The target is a CSD domain-containing protein.

Target sequence: MGTVKWFNNVRGYGFITRGEGGEDIFVHYRNIRAEGYRSLAEGQSVEFQLQQGDKGLQAEDVVLLLS

Starting antibody Fv, with heavy (HC) and light (LC) chains each numbered sequentially: VH: QVQLQESGPGLVKPSETLSLTCTVSGGSSPSDPYSWGWIRQPPGKGLEWIGSIHDNGNAFYNPSLKSRVTISVDTSKNQFSLKMNSMTAADTAVYYCARFDLVYEPSLGRIIEGGFGYWGQGTLVTVSS VL: QSALTQPPSVSGAPGQRVAISCTGSSANVKKLSPVHWYQQLPRTAPKLLIYGNSFRASGVPDRFSGSQSGTSASLVITGLQPEDEADYFCQSFDKSLDAFVFGTGTKVTVL

Predicted structure:
Amino acid sequence: MGTVKWFNNVRGYGFITRGEGGEDIFVHYRNIRAEGYRSLAEGQSVEFQLQQGDKGLQAEDVVLLLS
Amino acid sequence: QVQLQESGPGLVKPSETLSLTCTVSGGSSPSDPYSWGWIRQPPGKGLEWIGSIHDNGNAFYNPSLKSRVTISVDTSKNQFSLKMNSMTAADTAVYYCARFDLVYEPSLGRIIEGGFGYWGQGTLVTVSS
Amino acid sequence: QSALTQPPSVSGAPGQRVAISCTGSSANVKKLSPVHWYQQLPRTAPKLLIYGNSFRASGVPDRFSGSQSGTSASLVITGLQPEDEADYFCQSFDKSLDAFVFGTGTKVTVL
């Protein structure tokens, strides 16, 4: 669970912040689970899987939470 | 090791359409999470970002040029292309293709912007009668 | 059309320190997005020097350093050498234009 801190379509990435105000979580547009165009907006609530990979911590399977 | 190479005509008549192609080789894959850009430089002047395209085909353009620019990608050929309509003498420039990188920075423990890390050699396009 | 202003030229003798500023529009920019720096030798493509404000690209000597504060960024060259004579451009992302932007460019002359 987290909140989109910012995301930009031209740059193709952004960051999610968790409720505890901890570290920002990188999210790339490829990892947003949505049909068609994949994008996020500041302030949206999301669920995601936290992935530790070769390029550090990233959000995967990012899903928008409505309401 | 990643190499980008522009190809296309060096001379374009006024009011006609410029068409350029960038061919990517040397270990870069269409599935890589990079952004592919076109940047131009009029002789003796600065650099201008024309636009970029993501590997999913979504393209984004400099607002000053948006009405006459189209960028497309053909991942099966490792190519992306620029079309610019209604060329004028003011569009005479060296045109570069480039890759915008995201990089892992160990001292920060996260991915950050790496800038345009790889550039083609550039191709001069002259708009003349 | 650039939202990033650089001095047109700077100069220094070999061994000296030069600094190049890169300033966003003060009226519209509260915080500069990450700044990247490029060196362009005559008749060649730009080459990435500094990314993410302060990180050196592979193979770039440690006499090149970058920093950013508020609406301004700086590239510093210490121990200036003849091969540093080139054009230098900053580049960032302009949130109001939703566009990548390059600075106006600075010619470094080695005396």

All structures here are computed, and any gain, loss or retention of binding is predicted rather than measured.

The first mutant changes HC phenylalanine 60 to tryptophan in CDR-H2 and HC isoleucine 111 to valine in CDR-H3. HC Phe60 packs against the target's Asn9 and Val10, and HC Ile111 against its Phe26, Lys55 and Gln58. The pair is expected to reduce affinity greatly. No reliable pose emerges, so contacts cannot explain the loss.

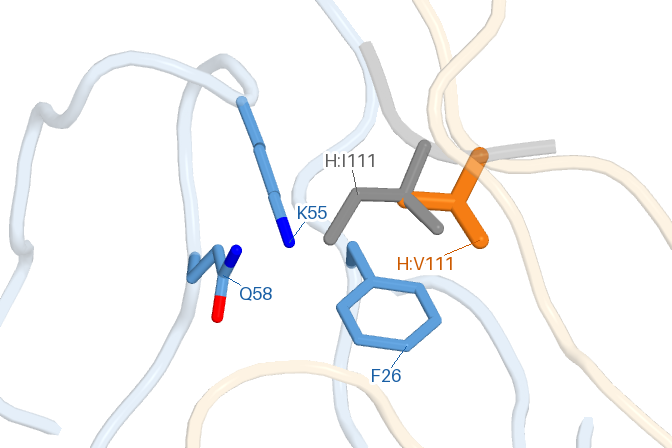
HC isoleucine 111 to valine, with the old side chain gray, the new one orange, and target Phe26, Lys55 and Gln58 blue. Only one of the repeated predictions is pictured each time, with dashes for its possible hydrogen bonds; the description keeps to bonds found in a majority of the models.

In CDR-L3, LC phenylalanine 100 to methionine replaces a ring lying against target Val10 and Arg11. This is expected to hurt. The pose is again uncertain, though a flexible chain may fill the space less well than a ring.

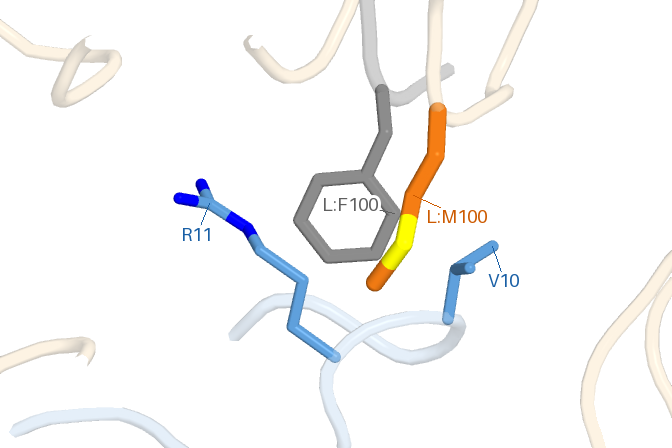
LC phenylalanine 100 to methionine, with target Val10 and Arg11.

HC proline 33 to tyrosine alters a CDR-H1 residue that rests on target His28. The mutation is expected to enhance affinity, and this mutant becomes the parent. The tyrosine packs against target Phe26, His28, Arg30 and Gln58 and hydrogen bonds to Asn31 and Gln58. A large ring with a polar tip probably suits this mixed aromatic and polar surface, outweighing a lost hydrogen bond between HC Asp55 and target Tyr29.

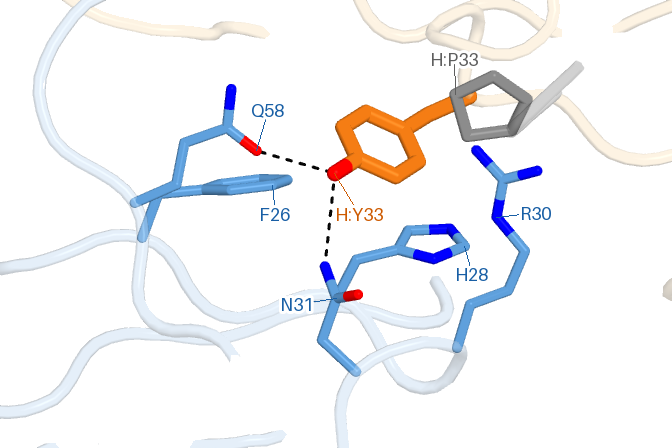
HC proline 33 to tyrosine, with target Phe26, His28, Arg30, Asn31 and Gln58.

Nearby, HC proline 30 to glutamine changes a residue that only grazes target Arg30. Predicted affinity holds steady, and the parent stays. HC Gln30 gains a backbone hydrogen bond to target Lys55 while HC Ser31 loses one, which looks like an even trade.

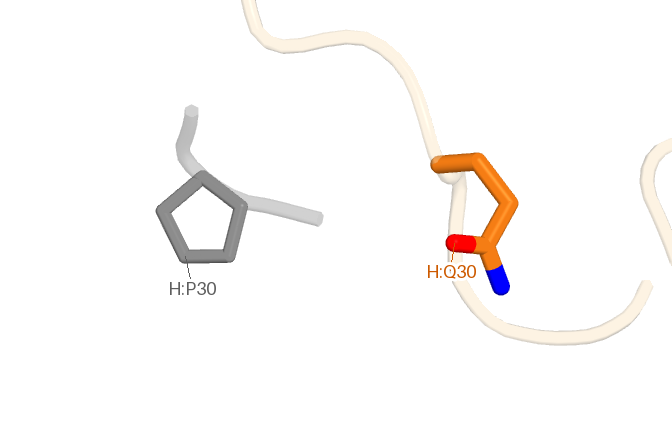
HC proline 30 to glutamine, with the old binder overlaid on the new pose and no target residue within drawing range.

The next mutant combines HC glutamate 113 to aspartate in CDR-H3 with LC aspartate 98 to asparagine in CDR-L3. HC Glu113 forms a salt bridge with target Arg11 and both packs against and hydrogen bonds to Tyr13, while LC Asp98 hydrogen bonds to target Asn8. Together they are expected to help, and both pass into the new parent.

HC Asp113 keeps those contacts and adds a backbone hydrogen bond to target Tyr13, and LC Asn98 bonds to both target Asn8 and Asn9. Elsewhere, HC Arg110 settles against target Phe15, while HC Tyr33 loses its bond to target Asn31. The shorter acid may fit more closely, and the amide can both donate and accept hydrogen bonds, but neither mutation can be credited alone.

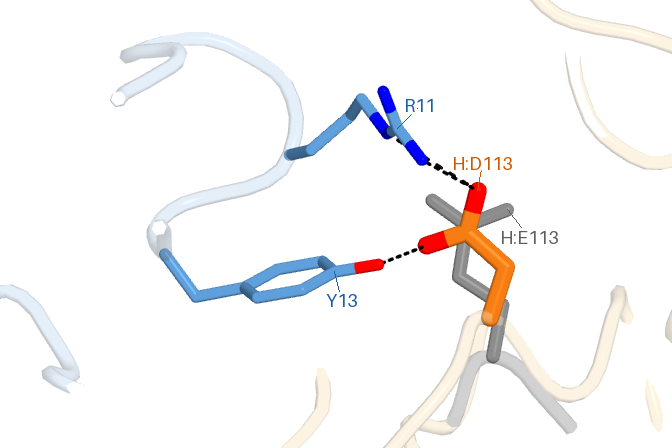
HC glutamate 113 to aspartate, with target Arg11 and Tyr13.

HC asparagine 56 to aspartate puts a charge on a CDR-H2 residue that lies against target Tyr29. Binding is expected to stay much the same, so the parent is kept. The similarly shaped aspartate preserves the packing, although HC His54 loses a hydrogen bond to the backbone of target Asn9.

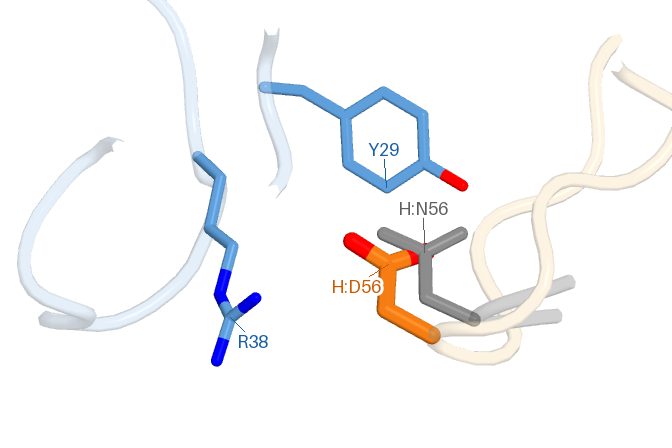
HC asparagine 56 to aspartate, with target Tyr29 and Arg38.

HC asparagine 56 to aspartate is then paired with LC lysine 95 to aspartate, at a CDR-L3 position with no lasting target contact. Predicted binding matches the parent's, and neither is adopted. HC Asp56 still meets target Tyr29, and the reversed LC charge still has no steady partner.

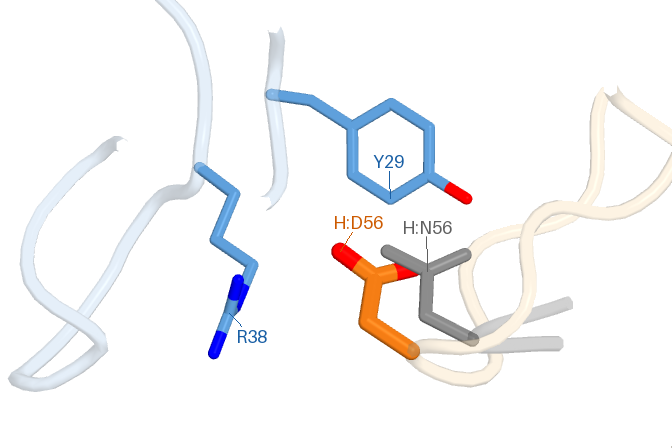
HC asparagine 56 to aspartate, shown beside target Tyr29 and Arg38.

Another mutant joins HC asparagine 56 to aspartate with LC alanine 57 to proline, in CDR-L2 and clear of the target. Little change in affinity is expected, and the parent stands. The proline also stays clear, and an added contact between LC Phe100 and target Arg11 brings no evident benefit.

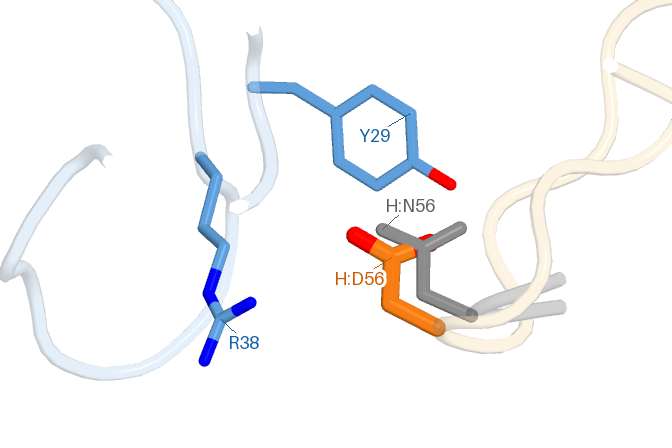
Target Tyr29 and Arg38 around HC asparagine 56 to aspartate.

HC tyrosine 104 to aspartate comes with LC proline 34 to glutamine. The CDR-H3 tyrosine covers target Lys55 and Gly56, while the CDR-L1 proline just brushes target Arg11. This mutant is expected to reduce affinity. HC Asp104 touches only target Lys55, LC Gln34 remains marginal, and HC Asp32 loses its salt bridge to that lysine. An acid near a lysine may not make up for a ring's broad surface.

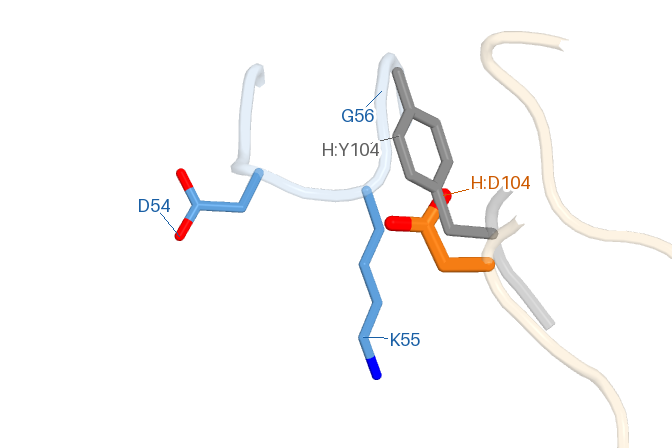
HC tyrosine 104 to aspartate, with target Asp54, Lys55 and Gly56.

HC tyrosine 104 to asparagine replaces the same ring, alongside HC isoleucine 112 to valine, a CDR-H3 position in faint contact with target Tyr13. The combination is expected to hurt. HC Asn104 bonds to the backbone of target Asp54 but leaves Gly56, and HC Asp113 loses its backbone bond to target Tyr13. Lost ring packing is again a plausible cause, though the valine may contribute.

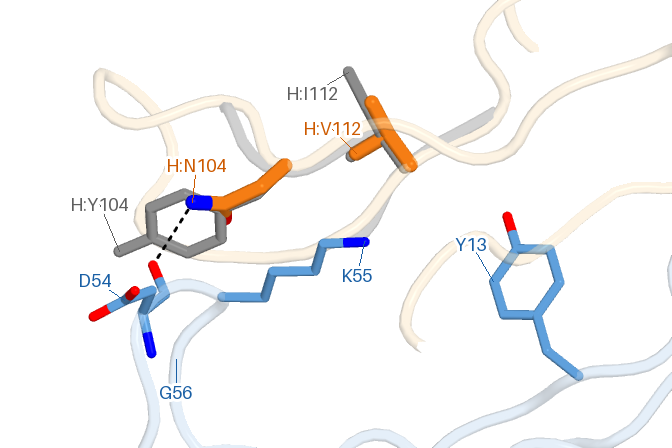
HC tyrosine 104 to asparagine and HC isoleucine 112 to valine, with target Tyr13, Asp54, Lys55 and Gly56.

HC phenylalanine 60 to methionine and HC isoleucine 111 to asparagine alter the residues packed on target Asn9 and Val10, and on Phe26 and Lys55, respectively. A large drop in affinity is expected. The methionine keeps its neighbors, but the asparagine retains only target Phe26, and HC Asp113 loses its backbone bond to target Tyr13. Both mutants at these two positions fare badly, suggesting that at least one needs its original hydrophobic shape.

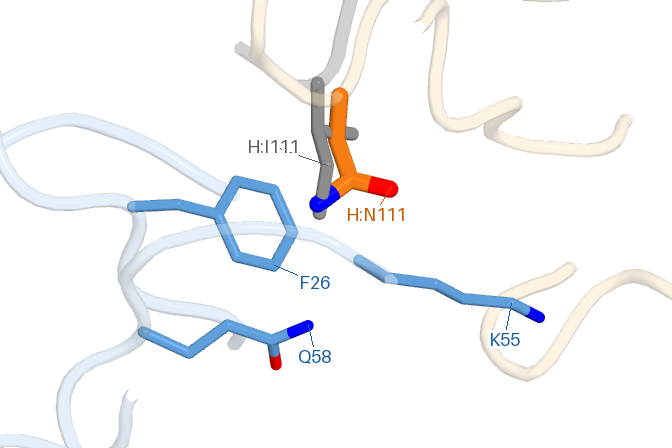
HC isoleucine 111 to asparagine, with target Phe26, Lys55 and Gln58.

HC serine 107 to glutamate changes a CDR-H3 residue with no stable target contact. It is expected to neither help nor hurt, and is not retained. The glutamate finds no partner either.

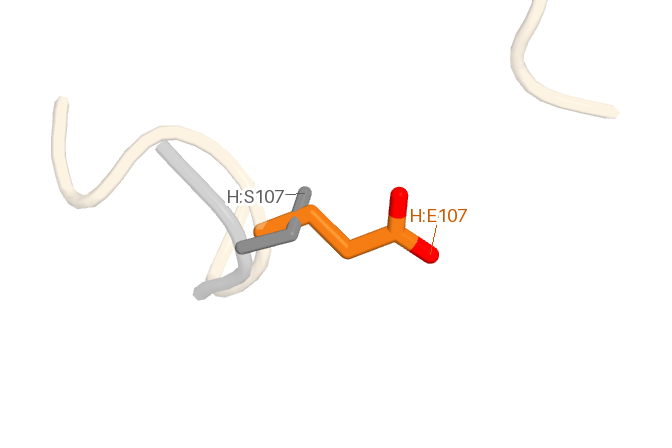
HC serine 107 to glutamate, with no target residue near enough to draw.

In CDR-L3, LC phenylalanine 93 to tyrosine accompanies LC asparagine 98 to tyrosine. The phenylalanine packs against target Asn8, Val10 and Arg11, and the asparagine bonds to Asn8 and Asn9. Affinity is expected to fall. LC Tyr93 preserves the packing, but LC Tyr98 merely skims target Val10, making the lost hydrogen bonds the likelier cause.

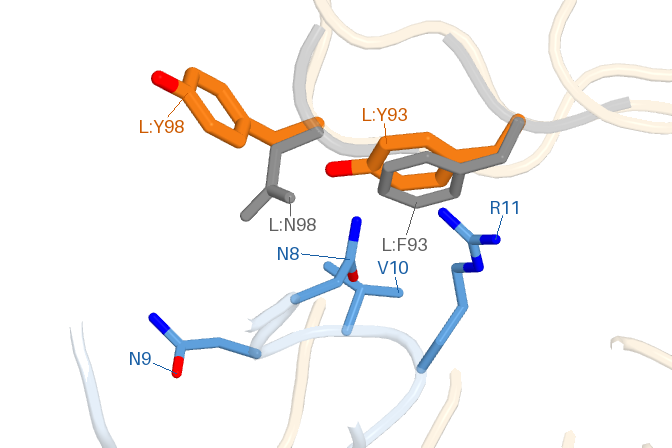
LC phenylalanine 93 to tyrosine and LC asparagine 98 to tyrosine, with target Asn8, Asn9, Val10 and Arg11.

HC tyrosine 33 to arginine and HC tyrosine 104 to asparagine replace the rings on target Phe26, His28, Arg30 and Gln58, and on Lys55 and Gly56. They are expected to hurt severely. HC Arg33 keeps target Phe26 and a bond to Gln58, but brings positive charge close to Lys55. HC Asn104 leaves target Gly56, and CDR-H1 loses backbone bonds to target Arg30 and Lys55. Repulsion probably compounds the lost packing.

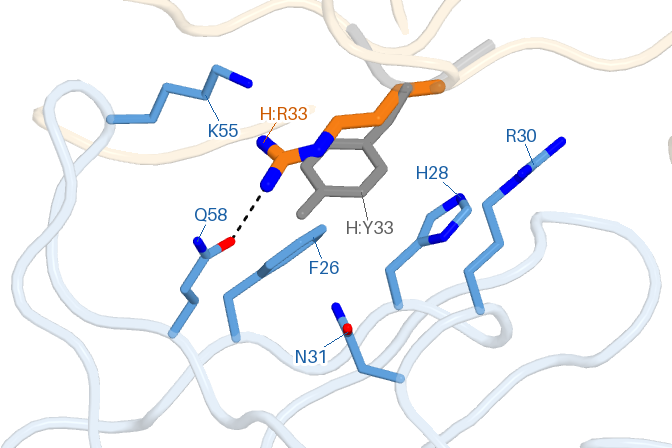
HC tyrosine 33 to arginine, with target Phe26, His28, Arg30, Asn31, Lys55 and Gln58.

HC tyrosine 104 to leucine, over target Lys55 and Gly56, is combined with HC aspartate 113 to tyrosine, at the acid that holds target Arg11 and Tyr13. This is expected to reduce affinity sharply. HC Tyr113 packs against both partners without the salt bridge or hydrogen bonds, and the leucine misses target Gly56. CDR-H1 also loses contacts with target Arg30 and Lys55. Nonpolar contact seems a poor substitute for the charge pair, though both mutations may matter.

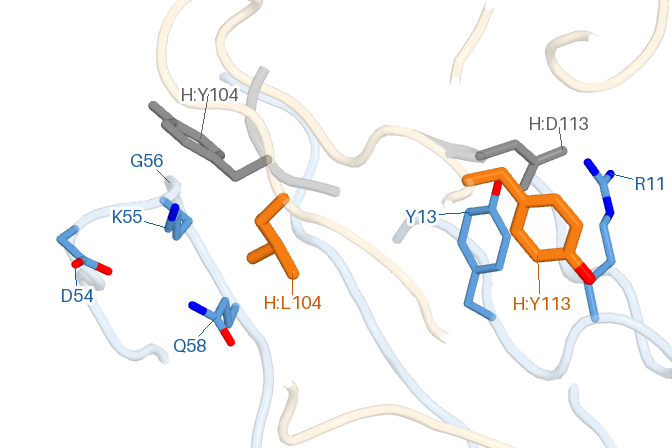
HC aspartate 113 to tyrosine and HC tyrosine 104 to leucine, with target Arg11, Tyr13, Asp54, Lys55, Gly56 and Gln58.

HC arginine 110 to lysine changes the CDR-H3 residue lying on target Phe15. Predicted affinity is preserved, and the parent remains. Lysine makes the same contact, so either long, basic side chain appears to serve.

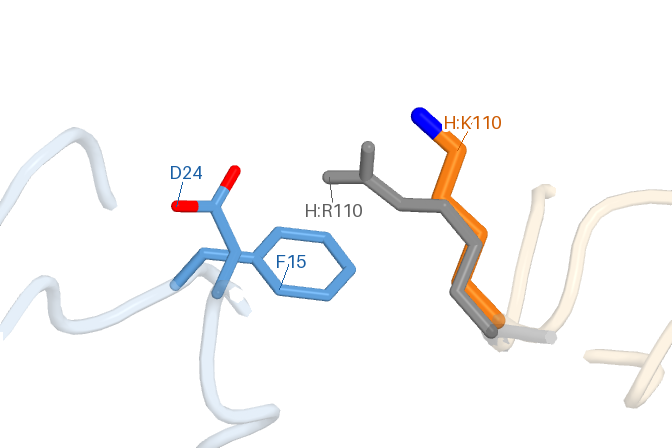
HC arginine 110 to lysine, with target Phe15 and Asp24.

LC lysine 30 to glutamate reverses a CDR-L1 charge that has no persistent target contact. No real change in binding is expected, and the lysine stays. The glutamate likewise engages nothing, which probably explains the tolerance.

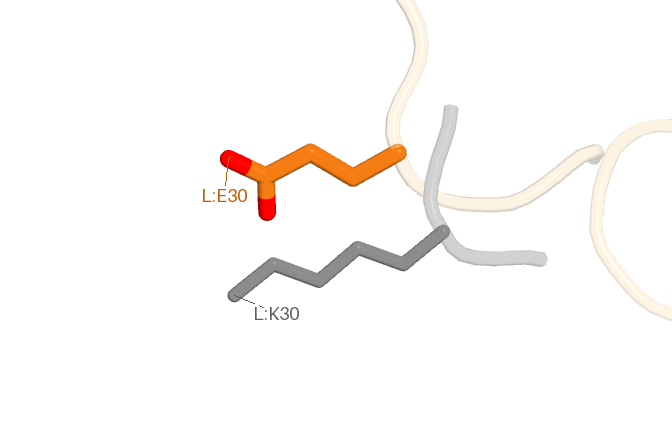
LC lysine 30 to glutamate, with no target residue close enough to show.

HC asparagine 56 to isoleucine and LC phenylalanine 100 to isoleucine replace residues touching target Tyr29 and Val10, respectively. The pair is expected to hurt. Both contacts survive and HC Ile56 also reaches target Arg38, but LC Asn98 loses its bonds to target Asn8 and Asn9. Since methionine at LC 100 is also unfavorable, that ring may help position CDR-L3.

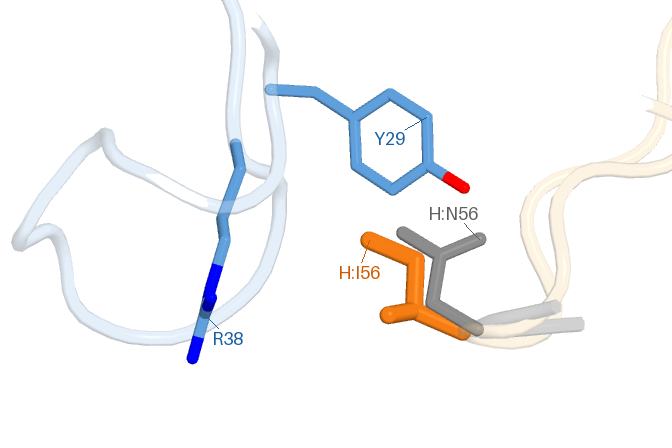
HC asparagine 56 to isoleucine, with target Tyr29 and Arg38.

The best design carries HC proline 33 to tyrosine, HC glutamate 113 to aspartate and LC aspartate 98 to asparagine. It is expected to bind far better than the starting antibody, although its modelled interface is only moderately certain.

Final sequence: VH: QVQLQESGPGLVKPSETLSLTCTVSGGSSPSDYYSWGWIRQPPGKGLEWIGSIHDNGNAFYNPSLKSRVTISVDTSKNQFSLKMNSMTAADTAVYYCARFDLVYEPSLGRIIDGGFGYWGQGTLVTVSS VL: QSALTQPPSVSGAPGQRVAISCTGSSANVKKLSPVHWYQQLPRTAPKLLIYGNSFRASGVPDRFSGSQSGTSASLVITGLQPEDEADYFCQSFDKSLNAFVFGTGTKVTVL

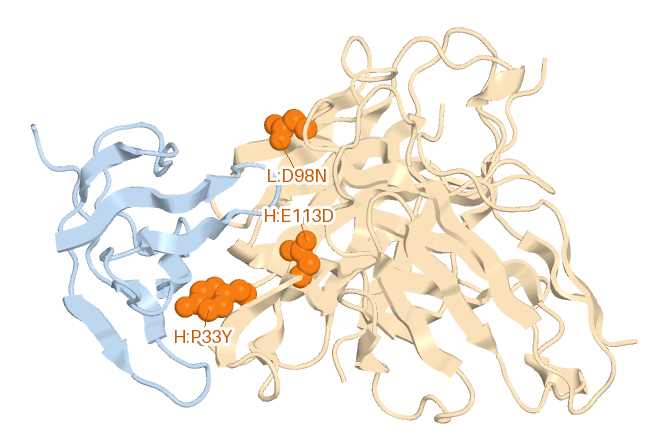
The final complex, with the target pale blue, the antibody pale orange and side chains that differ from the start as orange spheres.

For this target, the predictions favor tyrosine at HC 33, spanning target Phe26, His28, Arg30 and Gln58, and phenylalanine at LC 100, against target Val10. Evidence from paired mutations also favors a short acid at HC 113 for target Arg11 and Tyr13, an amide at LC 98 for target Asn8 and Asn9, and tyrosine at HC 104 over target Lys55 and Gly56. HC Phe60 and HC Ile111 are best kept for their hydrophobic packing.

The predictions disfavor shrinking these rings, placing positive charge at HC 33 near target Lys55, and trading salt bridges or hydrogen bonds for bulk. Conservative swaps at HC 56 and HC 110, and new charges at positions that miss the target, are expected to make little difference.